# Editing a nanobody against a Clostridium ethanolamine utilization-propanediol utilization family protein

Target sequence: MRKKRIMVVGRRNSGKTTIVNYLNDYDGPLKRTADVIYGENTMDIPSSYLESAWMYKHIIALAQDAKKIVYVLDSKNSNEIISDGFAKLFNIEVIGVINKVSSNYQNIEKCKEQLKRIGIIEPYFLIRENSEVDMQKLKEYLLK

Starting nanobody, numbered sequentially rather than by an antibody scheme: EVQLVESGGGLVQAGGSLRLSCVASGIGANLNYMAWYRQPPGNERDWVATITPGNTHYADSVKGRFTVSRDNAKNTLYLQMNSLEPEDTATYYCWDALNDIWGQGTLVTVSS

All structures and changes in binding described here were computed, not measured.

## The CDR2 and CDR3 contacts

Round 1 paired T50→Q in CDR2 with D100→Q in CDR3, and predicted binding weakened sharply relative to the starting design. The nanobody's T50 had rested against target K88, while its D100 lay on target A53 and W54 and hydrogen-bonded to the W54 backbone. The variant could not be placed reliably on the target. Glutamine is longer than either original residue and may have fitted poorly, though the two effects cannot be separated.

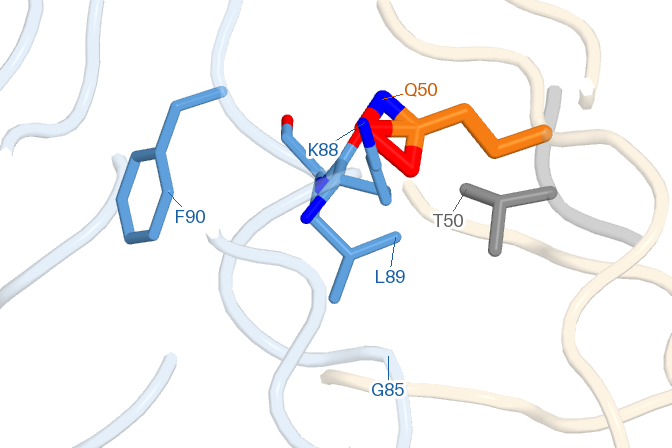
T50→Q near target K88 and L89, with the old side chain in gray, the new one in orange and target residues in blue. The close-ups each come from a single predicted structure, whose polar contacts are dashed; the text goes by what most predictions agree on, which may be fewer bonds.

In round 2, the A97→V and D100→G variant showed reduced predicted binding. Valine kept the alanine's contact with target L89 and also reached Y56, but glycine gave up the hold on A53 and W54. Elsewhere, nanobody E44 gained a salt bridge to target R117 and nanobody W95 met A53, while CDR2 lost the T50 contact with K88 and the hydrogen bonds from T52 and P53 to target N91. The gains apparently did not cover the losses.

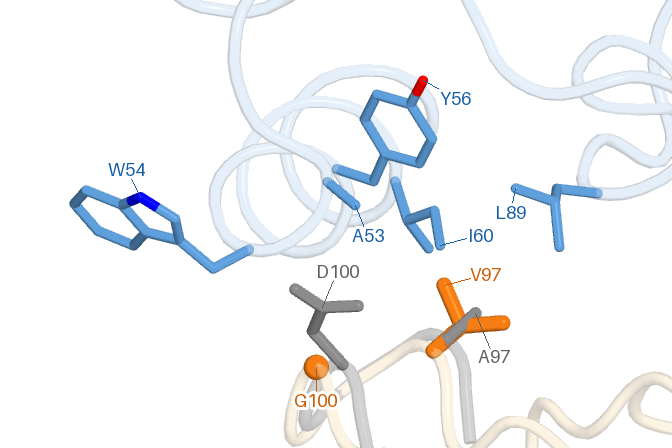
A97→V and D100→G with target A53, W54, Y56 and L89.

Round 3 brought A97→Q and D100→H, which likely disfavored complex formation strongly. No dependable pose emerged. A polar amide where a methyl group had touched target L89 could be costly, as could a bulky ring beside target W54.

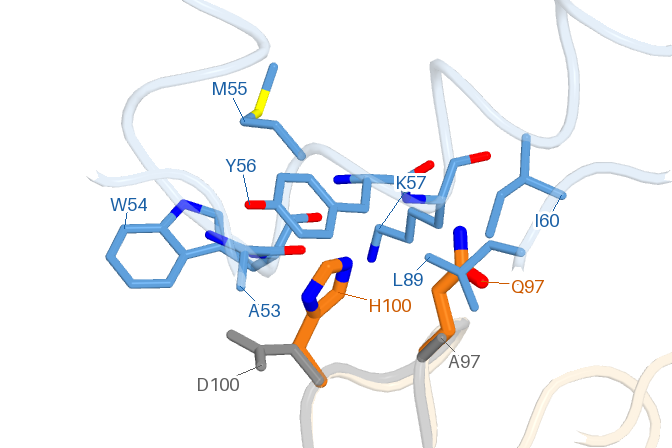
A97→Q and D100→H, overlaid on the earlier pose, near target W54, Y56 and L89.

## CDR1 and CDR2 around target I60 and N91

For round 4's Y33→D and P53→Q, the predicted effect was highly unfavorable, so the starting design remained the running best. In CDR1, Y33 had leaned on target I60, and the backbone of P53 had hydrogen-bonded to target N91. The variant's placement was uncertain. Aspartate is a poor partner for an isoleucine, and removing proline may have loosened CDR2.

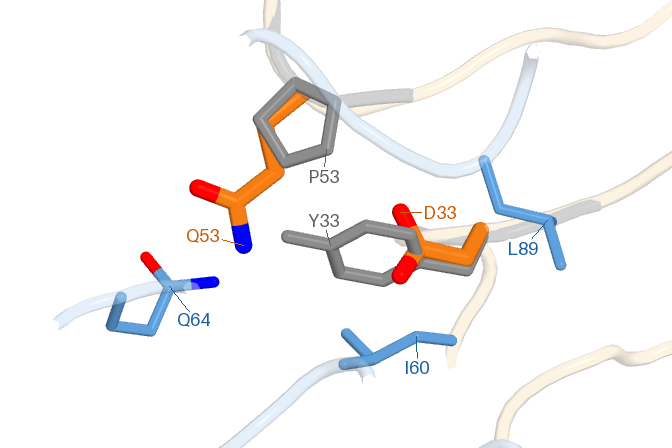
Y33→D and P53→Q, overlaid on the earlier pose, near target I60, Q64 and L89.

Round 5 combined T52→I with N99→R, and predicted binding improved relative to the running best. Threonine had touched target L89 and hydrogen-bonded to N91. Isoleucine gave up that bond but lay against L89, F90 and N91, a largely nonpolar surface that plausibly suited it. Position 99 in CDR3 made no consistent contact before or after. That points toward the isoleucine, although neither edit was tested alone. Both were carried forward.

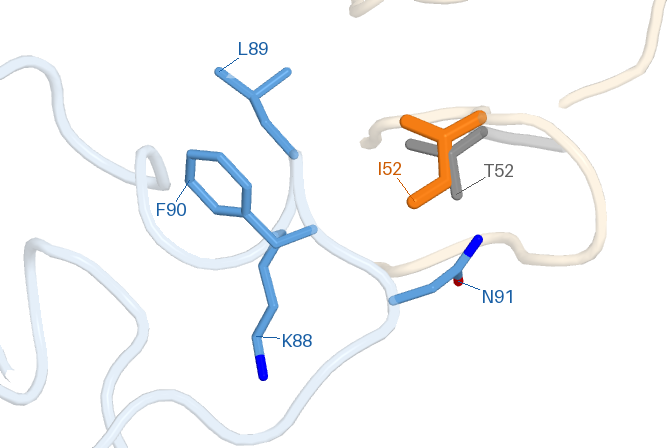
T52→I beside target L89, F90 and N91.

## The nonpolar patch at target Y56, I60 and L89

The Y33→R variant of round 6 showed greatly reduced predicted binding and had no trustworthy pose. As a lone edit, it showed that position 33 mattered in its own right. A flexible, charged arginine probably could not cover target I60 as the flat tyrosine ring had.

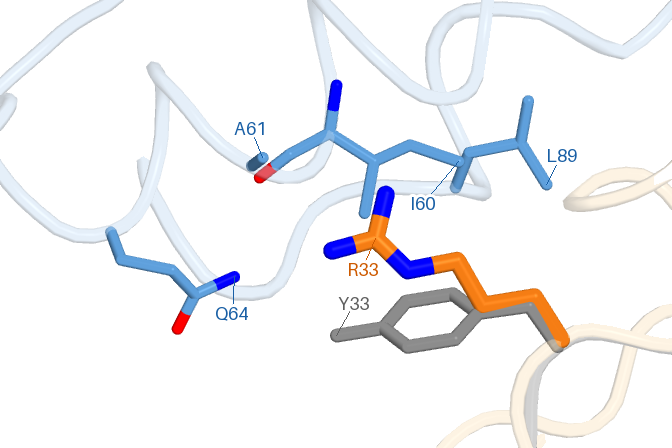
Y33→R, overlaid on the earlier pose, near target I60, A61 and Q64.

In round 7, Y33→G with L98→I likely worked heavily against complex formation. Nanobody L98 in CDR3 had packed against target K57 and I60, so both edits altered partners of I60, and the variant found no convincing placement. Glycine removed the ring entirely, which might have been enough whatever the milder change to isoleucine did.

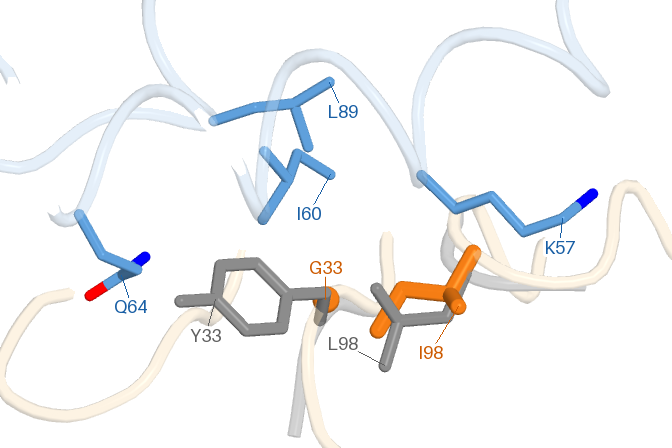
Y33→G and L98→I, overlaid on the earlier pose, near target K57 and I60.

Round 8 tried W95→Y in CDR3, with a very unfavorable predicted effect on binding. Tryptophan had spanned target Y56 and L89, and with tyrosine the pose became unreliable. Being aromatic was seemingly not enough here, perhaps because the site needed the broader double ring.

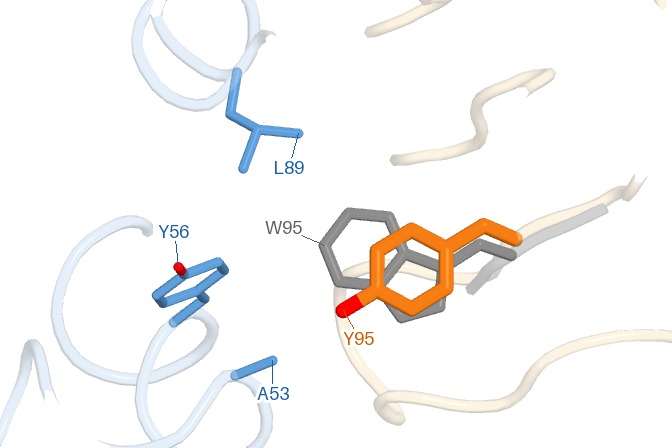
W95→Y near target A53, Y56 and L89.

With Y33→N and L98→R in round 9, predicted binding fell far below that of the running best. The complex could not be modelled with confidence. Both nonpolar contacts with target I60 had been handed to polar side chains, and the arginine may also have been repelled by target K57.

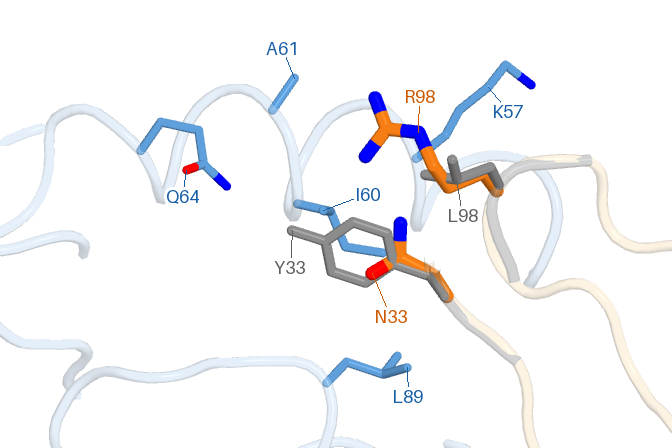
Y33→N and L98→R, overlaid on the earlier pose, near target K57 and I60.

## CDR3 and the edges of the interface

In round 10, the D100→N variant showed improved predicted binding and became the running best. Removing the negative charge while keeping the shape actually cost local contacts: the aspartate's hydrogen bond to target W54 disappeared, and asparagine only grazed A53 and S83.

The whole nanobody shifted, however. Its Y33 reached target K57, its framework E44 formed a salt bridge with target K116, and its T50 hydrogen-bonded to the K88 backbone. Framework residues Y37, D46 and W47 left target D84, which cost the Y37 hydrogen bond but separated the like charges of D46 and D84. The benefit probably came from this new seating.

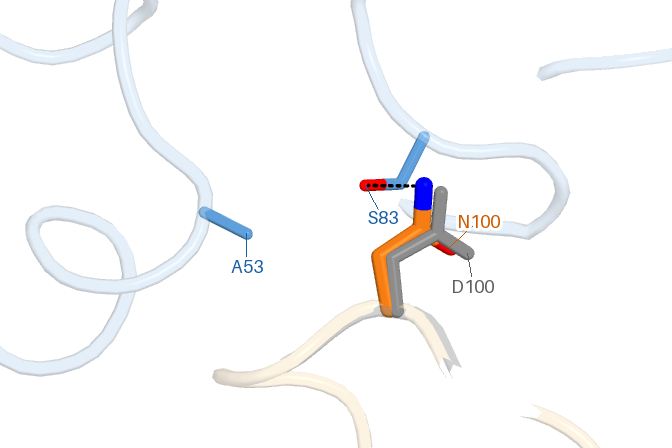
D100→N near target A53 and S83, with the old binder overlaid on the new pose.

Round 11's N55→R and N100→S likely hindered complex formation severely. In CDR2, N55 had rested on target N91, whereas the longer arginine lay against target Q64. Serine gained a hydrogen bond to target S83, yet that did not rescue the pair. Leaving N91 may have hurt, but the contacts hardly explain so large a drop.

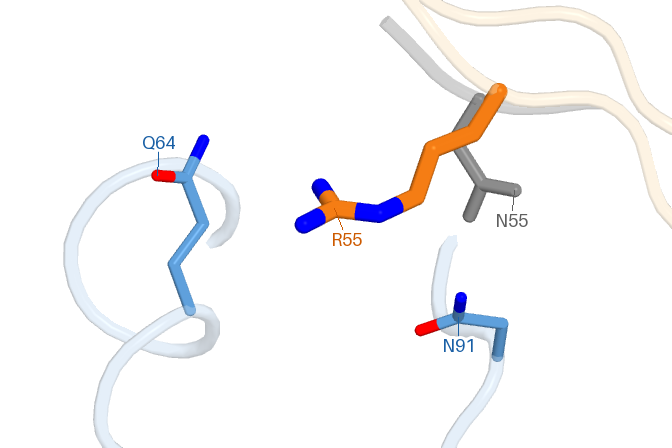
N55→R with target Q64 and N91.

Round 12 made the CDR1 edit N32→D, which was roughly neutral for predicted binding and was not kept. Neither residue held a steady contact with the target, so the added charge probably had little to act on.

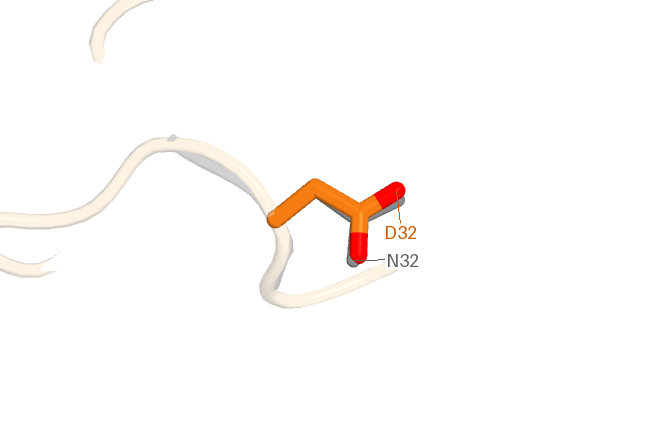
N32→D, with no target residue close enough to be drawn.

## Around target L89 and its adjoining loop

After I52→L and R99→K in round 13, predicted binding was essentially unchanged, and the running best stood. In the shifted pose, nanobody I52 sat on target I60, and leucine touched both I60 and L89. Lysine lost the arginine's faint contact with target W54, while the contacts of nanobody N55 with N91 and W95 with target G85 also lapsed. These conservative swaps may simply have traded small gains for small losses.

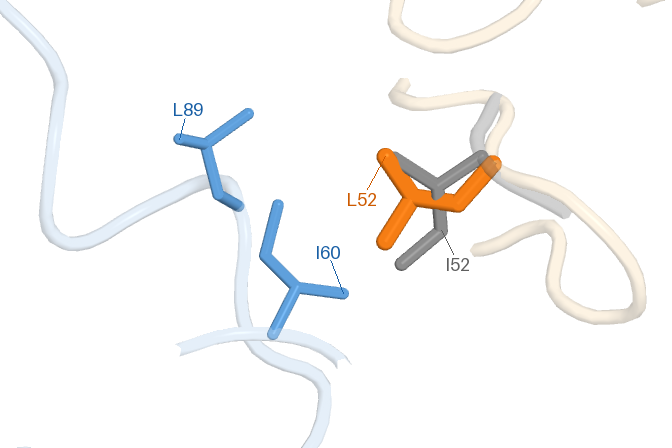
I52→L beside target I60 and L89.

The A97→I variant in round 14 showed much poorer predicted binding. Alanine had sat against target L89, and isoleucine left no credible pose despite being nonpolar too. This lone edit suggested a tight space, consistent with the earlier declines of the pairs containing valine or glutamine here.

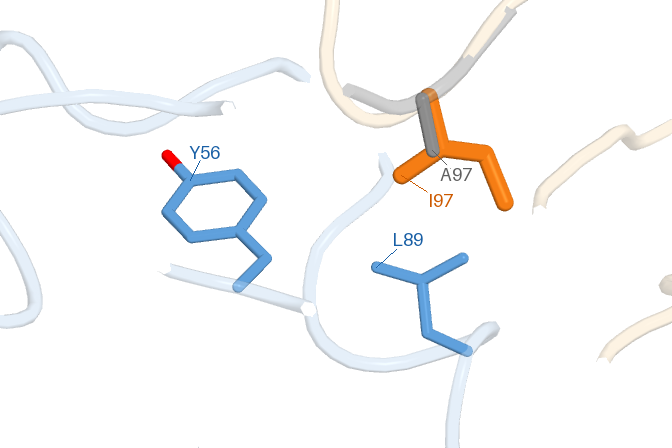
A97→I, overlaid on the earlier pose, near target Y56 and L89.

Round 15 joined H57→T with N100→E, a pair likely to disfavor the complex strongly. In the running best, H57 of CDR2 hydrogen-bonded to the backbone of target K88 and F90 and packed against F90 and N91, while N100 only skimmed the target. The variant's pose was unresolved. Threonine was probably too short to replace the histidine, and glutamate restored a negative charge at position 100, so either could have contributed.

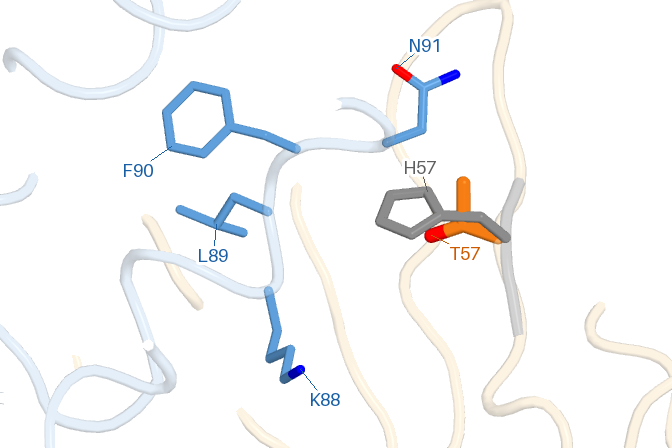
H57→T, overlaid on the earlier pose, near target K88, F90 and N91.

## What this target wants from a binder

The best design overall came from round 10 and carried T52→I, N99→R and D100→N. Its predicted binding was far better than the starting design's, with moderate confidence in the modelled interface.

Final sequence: EVQLVESGGGLVQAGGSLRLSCVASGIGANLNYMAWYRQPPGNERDWVATIIPGNTHYADSVKGRFTVSRDNAKNTLYLQMNSLEPEDTATYYCWDALRNIWGQGTLVTVSS

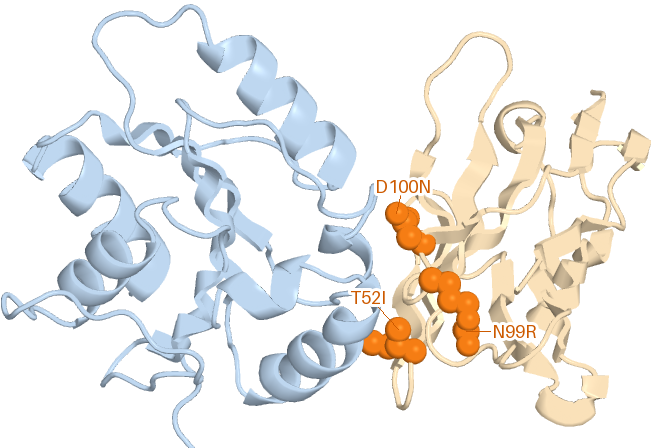
The final complex, with the target in pale blue, the nanobody in pale orange and the side chains that differ from the start as orange spheres.

The predictions favored closely fitted, nonpolar cover for target Y56, I60 and L89. On the nanobody, that meant tyrosine at 33, tryptophan at 95 and a small alanine at 97, each supported by a lone edit. Leucine at 98 and either isoleucine or leucine at 52 also fitted, on evidence from paired edits.

Polar contacts surrounded this core in the final model. Nanobody T50 and H57 hydrogen-bonded to the target backbone at K88 and F90, N55 rested on target N91, and E44 paired with target K116. At position 100, neutral asparagine was preferred to aspartate, while positions 32 and 99 appeared tolerant of the few changes tried.

The predictions argued against replacing Y33 with charged, polar or tiny residues, shrinking W95, or crowding position 97. They also suggested, less firmly, keeping acidic side chains away from target D84.